# Nanobody substitutions against ribosomal protein eL14

The target was large ribosomal subunit protein eL14 from Rhodophyta.

Target sequence: MTFTRFVEAGRVALVSYGEHLNKLVVIVDILDQNRILVDSPSHGLKRKVINVKRIALTSIKVDDIARGAPVAEVKSKYTAAKVDETFAASGWGKKLAKREKRAALDDFGRFKVMVARMKKSKAINAELAKLKA

Starting nanobody (VHH), numbered sequentially along the chain: QVQLVESGGGLVQPGGSLRLSCAASGFTINDYFMGWYRQAPGKQRELVARFKRGPPTYYADSVKGRFTISGDNAKNTVYLQMNSLKPEDTAVYYCNAIAIDGSDDGDAYFYWGQGTQVTVSS

A model of the two together, with the target as the first chain:
Amino acid sequence: MTFTRFVEAGRVALVSYGEHLNKLVVIVDILDQNRILVDSPSHGLKRKVINVKRIALTSIKVDDIARGAPVAEVKSKYTAAKVDETFAASGWGKKLAKREKRAALDDFGRFKVMVARMKKSKAINAELAKLKA
Amino acid sequence: QVQLVESGGGLVQPGGSLRLSCAASGFTINDYFMGWYRQAPGKQRELVARFKRGPPTYYADSVKGRFTISGDNAKNTVYLQMNSLKPEDTAVYYCNAIAIDGSDDGDAYFYWGQGTQVTVSS
Repeated sequence: MTFTRFVEAGRVALVSYGEHLNKLVVIVDILDQNRILVDSPSHGLKRKVINVKRIALTSIKVDDIARGAPVAEVKSKYTAAKVDETFAASGWGKKLAKREKRAALDDFGRFKVMVARMKKSKAINAELAKLKA
Repeated sequence: QVQLVESGGGLVQPGGSLRLSCAASGFTINDYFMGWYRQAPGKQRELVARFKRGPPTYYADSVKGRFTISGDNAKNTVYLQMNSLKPEDTAVYYCNAIAIDGSDDGDAYFYWGQGTQVTVSS
């Protein structure tokens, strides 16, 4: 059984590897069999050409995006369609957010172990209170 | 210095034909996505046709079967052959080039000509 999401103007996708990993993009145009034109309104990226291999399609589609539509029009329709909110509420969005939260804790956890020597807990507490203010 | 200069526009009766030309300088047309956009009074600019080396990659539904985009690498010129013209085709037509800062992926840079008027009226 195959579910098909089309590479098409208005389709929202997640960058699956490379420089802009895990950023949401909206497809604005299809330039050829391999390359698409994308905007990323929520991440402030300049309009880019990327290879279709570098994205994973979502079920979210922004209606009424003409191929090659102006950046301002795409941003307006993307925002009005509440794309970021819809993705964040999705199972995929929740899973991604959980993974990122766990990774941040692991980094902080490693830092705390290196700094939290029991013999120096008093000095560390003073510095933490200072940094917290 | 990238320049695009359109020509070939004019007044034509419904059912007539025109051939638009876009002479490019500062780059080789074979290396860029070349296309035609049009803007009718009171409307937003829309993509009409596009190609890059090989067959065309896009035609708007409203022009399929009537318009043909092509290129002549020797003259570094892109053409739009427009047949069976309709009043709805009345617009300023703009030549467009898209460059990628990179070989496959990257920032898109758009270059535009100044436009040529096409008027289809009886």

Nothing was measured at the bench; all structures and binding outcomes were computed predictions.

1. The substitution p.Phe33Val replaced a CDR1 ring that lay against target Leu31, Asp32 and Arg35. It was predicted to strongly disfavor complex formation. The mutant could not be placed reliably on the target, perhaps because valine was too short to cover that patch.

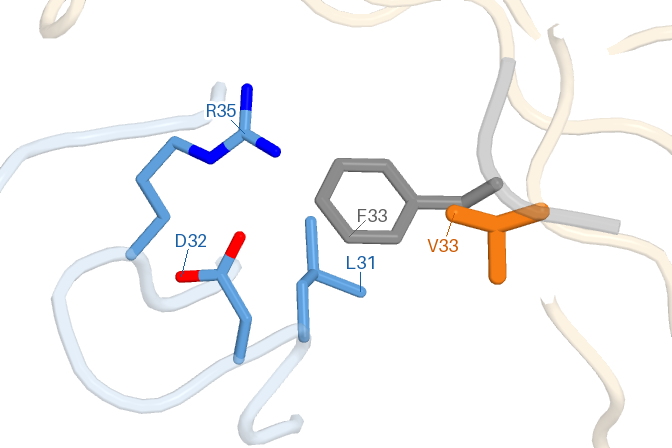
Close-up of p.Phe33Val, with the old side chain gray, the new one orange, and target Leu31, Asp32 and Arg35 blue. These views use one predicted model apiece and draw its polar contacts as dashes; the description keeps to bonds found in a majority of the models.

2. This mutant combined p.Asp105His and p.Gly106Ser in CDR3. Asp105 had touched target Ile50, hydrogen-bonded to the Asn51 backbone and formed a salt bridge with Arg54; Gly106 had shared a backbone hydrogen bond with target Val49. Predicted affinity after both substitutions: about unchanged. His105 still lay against Ile50 and Arg54, and Ser106 kept the backbone bond. Binder Asp104 took over the salt bridge, possibly compensating. Neither substitution was kept.

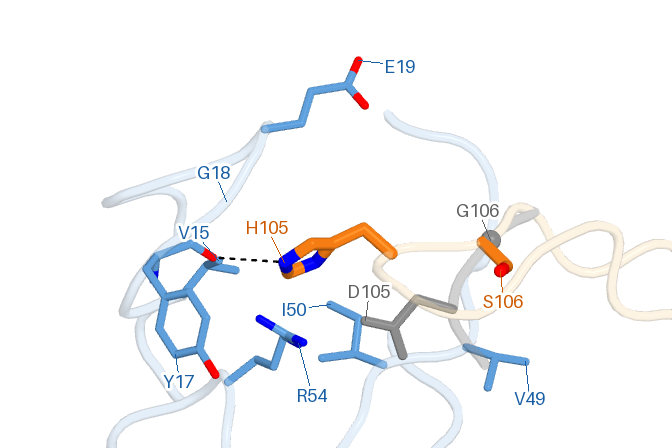
The p.Asp105His and p.Gly106Ser sites, with target residues including Val49, Ile50 and Arg54.

3. In CDR2, p.Arg50Ile removed an arginine that formed a salt bridge with target Asp29 and touched Leu31, while sitting near the like charge of target Arg67. With this substitution, modelled affinity fell sharply. No dependable binding arrangement emerged, suggesting that the arginine's contacts outweighed any repulsion.

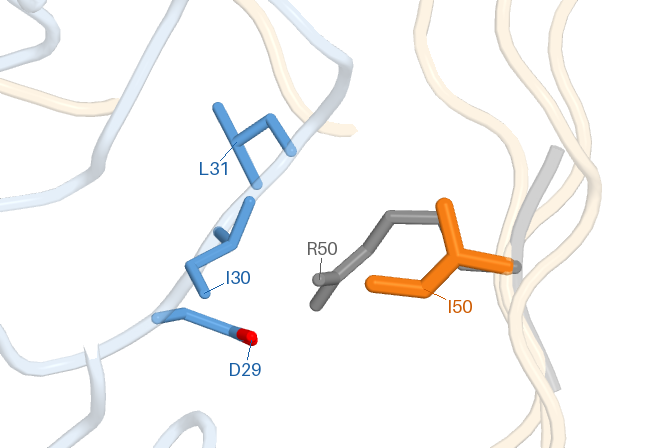
The p.Arg50Ile mutant laid onto the earlier design's pose, with target Asp29, Ile30 and Leu31.

4. Here p.Phe33Ser and p.Asp105Trp altered the ring over target Leu31, Asp32 and Arg35 and the aspartate beside target Ile50, Asn51 and Arg54. This mutant's predicted binding was far weaker than that of the best design so far. Its position on the target was uncertain. Losing the ring could have sufficed, as in mutant 1, but the tryptophan's effect was not isolated.

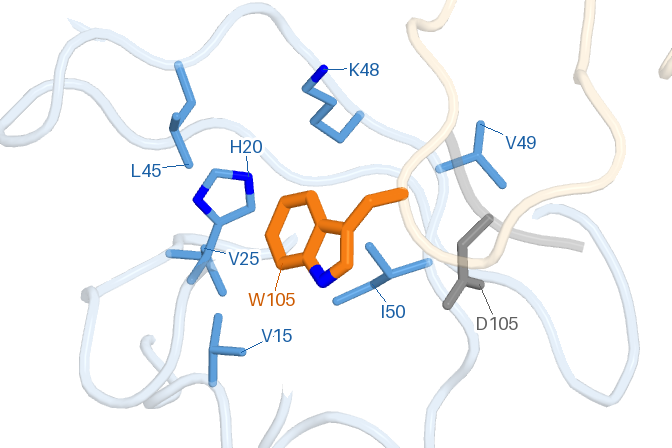
The p.Asp105Trp site, with target residues including Lys48, Val49 and Ile50.

5. The pair p.Ile100His and p.Ala108Gln changed CDR3, where Ile100 had touched target Val49 and Ala108 had bonded backbone to backbone with target Arg47. Together they were predicted to disfavor complex formation. No trustworthy complex was available to inspect. A more polar neighbor for Val49 or crowding near Arg47 might have been responsible.

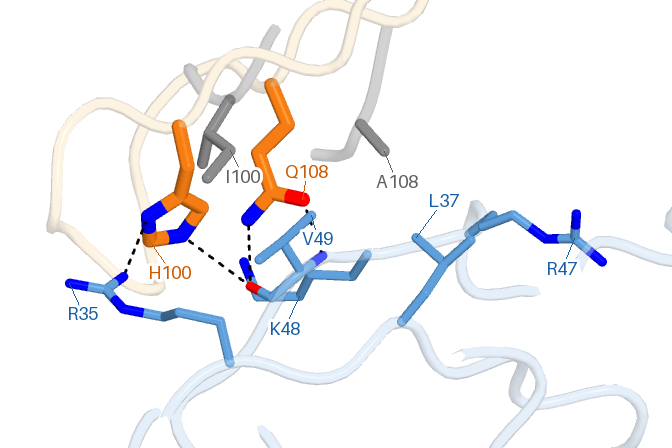
The p.Ile100His and p.Ala108Gln sites, with target Arg35, Leu37, Arg47, Lys48 and Val49.

6. The substitution p.Asp105Lys reversed the charge facing target Ile50, Asn51 and Arg54. Computed affinity afterward: essentially unchanged. Lys105 only grazed target Glu19 and Lys48, while binder Phe33 and Arg50 lost their packing against target Asp32 and Leu31, respectively. The aspartate's contacts appeared dispensable. The starting sequence remained the best design so far.

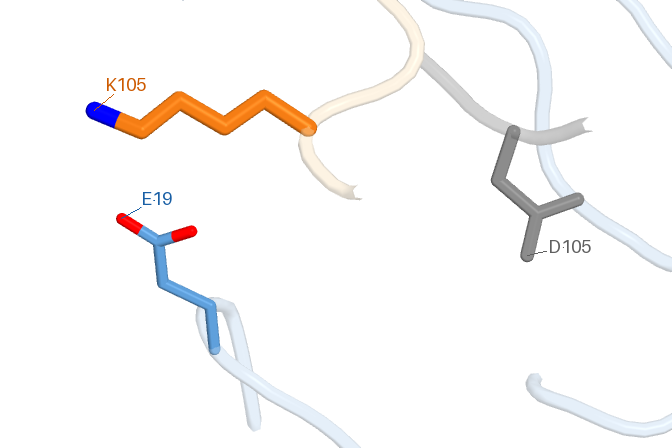
The p.Asp105Lys site and target Glu19, with the old binder laid onto the new pose.

7. With p.Phe33Tyr, which added a hydroxyl to the ring resting on target Leu31, Asp32 and Arg35, predicted affinity rose. Tyr33 stayed against Leu31 and Asp32 and hydrogen-bonded to Asp32 and Arg35. A ring with a polar tip probably suited this partly hydrophobic, partly charged patch. The substitution was carried forward.

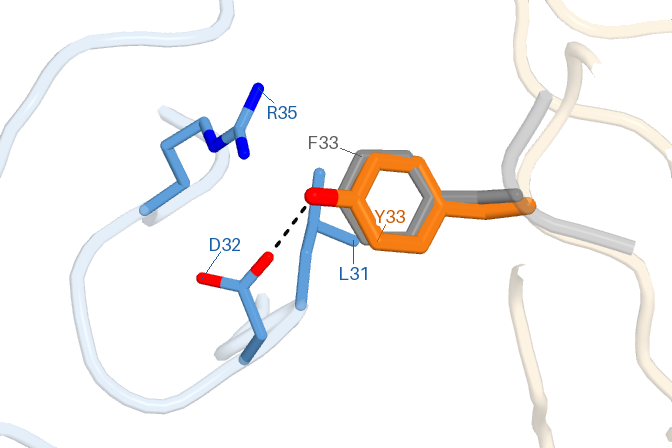
Close-up of p.Phe33Tyr with target Leu31, Asp32 and Arg35.

8. In CDR3, p.Phe110Gln replaced a ring lying against target Leu37 and Arg47. The mutant's modelled binding was stronger than that of the best design so far. Gln110 only brushed those residues, while binder Ile98 gained contact with target Leu31. The loop may have settled differently, though the contacts did not fully explain the gain. Gln110 was kept.

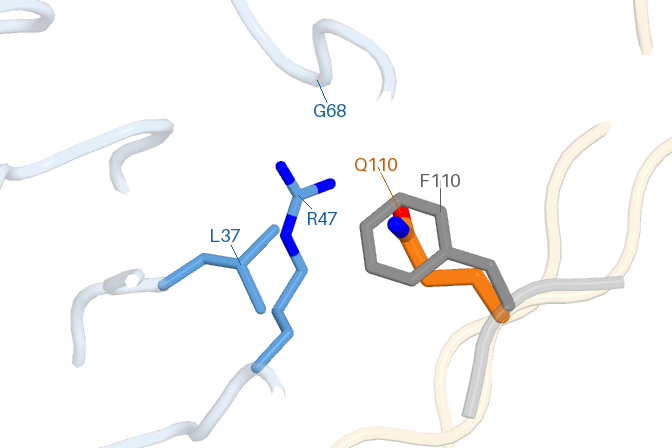
Close-up of p.Phe110Gln with target Leu37, Arg47 and Gly68.

9. The substitution p.Asp105Asn neutralized the residue contacting target Ile50, Asn51 and Arg54. It was predicted to leave complex formation largely unaffected. Asn105 preserved the packing and the bond to the Asn51 backbone, and a hydrogen bond to Arg54 replaced the salt bridge. Charge again seemed unnecessary here, and Asp105 stayed.

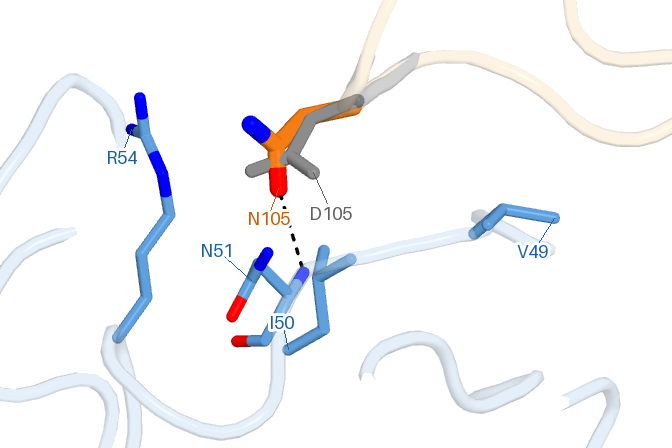
The p.Asp105Asn site, with target Val49, Ile50, Asn51 and Arg54.

10. Next, p.Gly106Phe put a ring on the residue whose backbone paired with target Val49. Expected affinity after the substitution: reduced. Phe106 kept that bond and leaned on Val49, and new polar contacts appeared elsewhere. However, binder Ile100 left Val49, Asp104 lost its salt bridge to target Arg35, and Asp105 lost its bond to target Asn51. The added bulk probably displaced neighboring parts of CDR3.

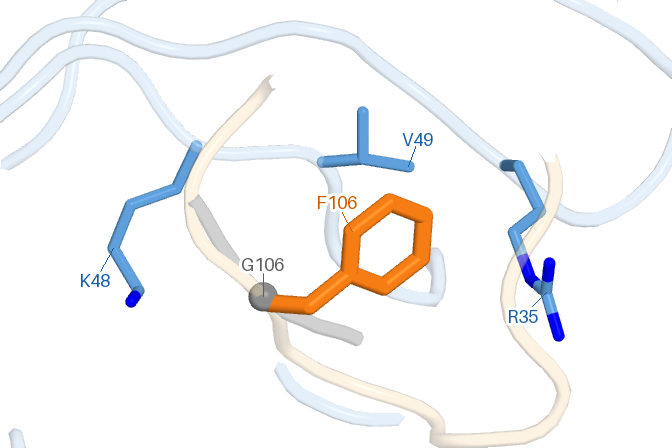
Close-up of p.Gly106Phe with target Arg35, Lys48 and Val49.

11. The substitutions p.Pro55Leu in CDR2 and p.Ala99Gly in CDR3 changed residues with no persistent target contact. With both, computed affinity rose. Leu55 rested against target Asp32, while Gly99 made no lasting contact. Binder Thr57 released target Leu31 and Asp32, and binder Tyr58 released target Arg67. New packing or greater loop freedom may have helped, but neither substitution was tested alone. Both were carried forward.

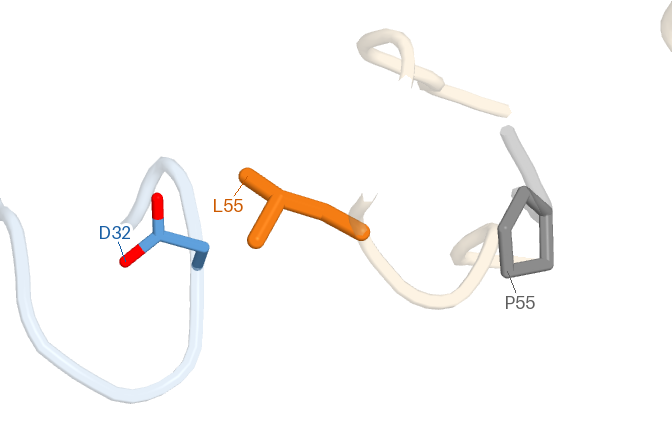
The p.Pro55Leu site and target Asp32, with the old binder laid onto the new pose.

12. Before p.Arg50Trp, the arginine had paired with target Asp29, hydrogen-bonded to the Ile30 backbone and touched Leu31. This mutant's predicted binding was much weaker than that of the best design so far. Trp50 retained only the Leu31 contact. New contacts from binder Ile98 to target Leu37 and from Gln110 to target Arg47 did not compensate. As with isoleucine, hydrophobic bulk apparently could not replace arginine's polar interactions.

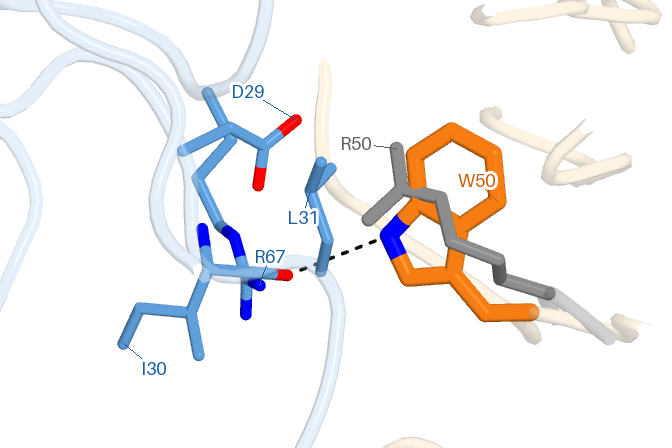
Close-up of p.Arg50Trp with target Asp29, Ile30, Leu31 and Arg67.

13. This mutant carried p.Tyr33Ile and p.Leu55Met. Tyr33 had covered target Leu31 and Asp32 and hydrogen-bonded to the latter, which Leu55 also touched. The pair was predicted to greatly disfavor complex formation. Met55 still met Asp32, but Ile33 reached only Leu31. Binder Ile98 lost Leu31, and framework Gln44 lost target Asp64 and Ala66. Earlier mutants pointed to the missing ring, although the two effects were not separated.

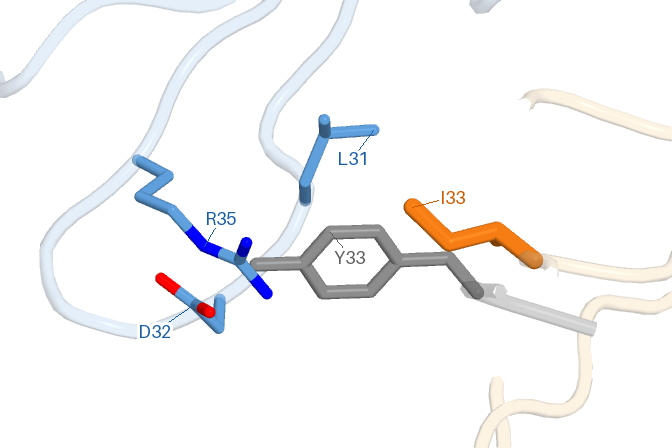
The p.Tyr33Ile site, with target Leu31, Asp32 and Arg35.

14. The pair p.Tyr33Trp and p.Leu55Gln replaced the same residues over target Leu31 and Asp32. Modelled affinity afterward: about the same. Trp33 kept the packing and hydrogen bond and also reached target Arg35 and Val49, while Gln55 touched Asp32. Binder Pro56 met target Gln33, but Gln44 lost its bond to target Asp64. Another aromatic hydrogen-bond donor seemed acceptable, at least in this pairing. Neither substitution was kept.

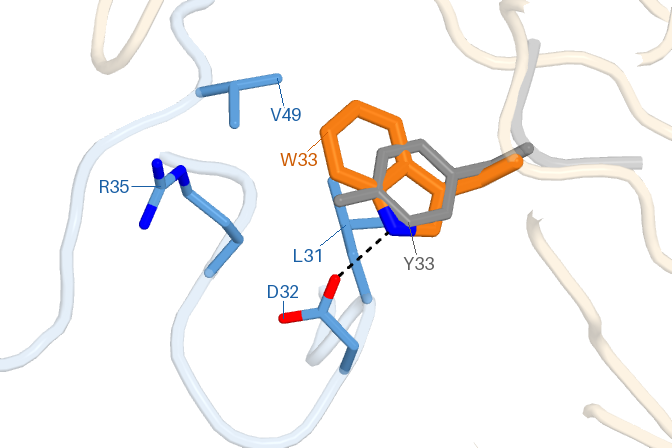
The p.Tyr33Trp site, with target Leu31, Asp32, Arg35 and Val49.

15. With p.Tyr33Asp, which exchanged the ring on target Leu31 and Asp32 for a short acid, predicted affinity fell. Asp33 formed a salt bridge with target Arg35 but gave up the ring's contacts. Framework contacts shifted, and binder Arg50 lost its salt bridge to target Asp29. The new charge pair apparently could not repay those losses.

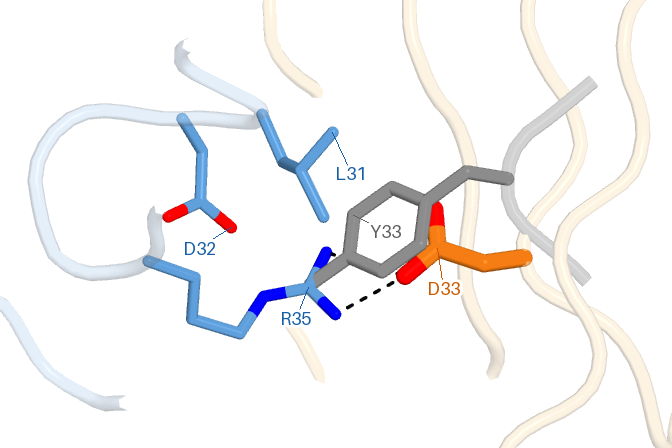
Close-up of p.Tyr33Asp with target Leu31, Asp32 and Arg35.

16. The substitution p.Gly106Tyr replaced the glycine bonded to the backbone of target Val49. The mutant's computed binding was weaker than that of the best design so far. That bond survived and binder Asp104 gained a salt bridge with target Arg54, but hydrogen bonds from Asp104 to target Arg35 and from Asp105 to target Asn51 disappeared. Like phenylalanine, tyrosine probably distorted the loop.

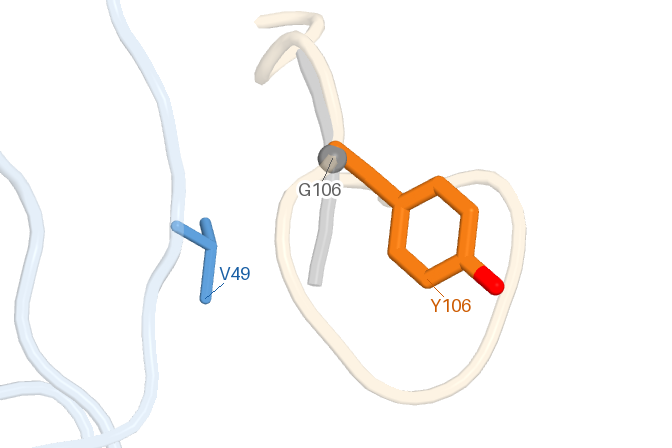
Close-up of p.Gly106Tyr with target Val49.

The best design overall was mutant 11, carrying p.Phe33Tyr, p.Pro55Leu, p.Ala99Gly and p.Phe110Gln. Its predicted binding was far better than that of the starting nanobody, with moderate confidence in the modelled interface.

Final sequence: QVQLVESGGGLVQPGGSLRLSCAASGFTINDYYMGWYRQAPGKQRELVARFKRGLPTYYADSVKGRFTISGDNAKNTVYLQMNSLKPEDTAVYYCNAIGIDGSDDGDAYQYWGQGTQVTVSS

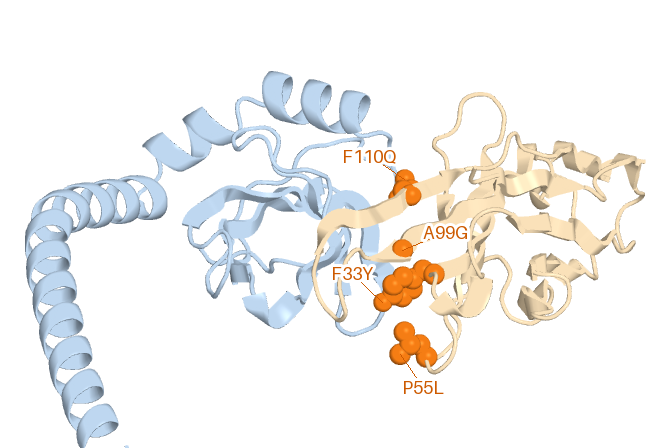
The whole final complex, with the target pale blue, the binder pale orange and side chains differing from the start as orange spheres.

Taken together, the predictions favored two binder anchors around target Leu31. Position 33 did best with an aromatic residue able to hydrogen-bond to target Asp32, and position 50 with arginine facing target Asp29. In CDR3, the backbones of Gly106 and Ala108 paired with target Val49 and Arg47, supported by hydrophobic Ile100 on Val49 and by acidic Asp104 and Asp107 facing target Arg35 and Lys48. Binder position 105 tolerated neutral or reversed charge. The predictions also preferred glutamine to phenylalanine at 110, and favored Leu55 with Gly99 as a pair. They argued against nonaromatic residues at 33, hydrophobic replacements at 50, bulky rings at 106, and His100 combined with Gln108.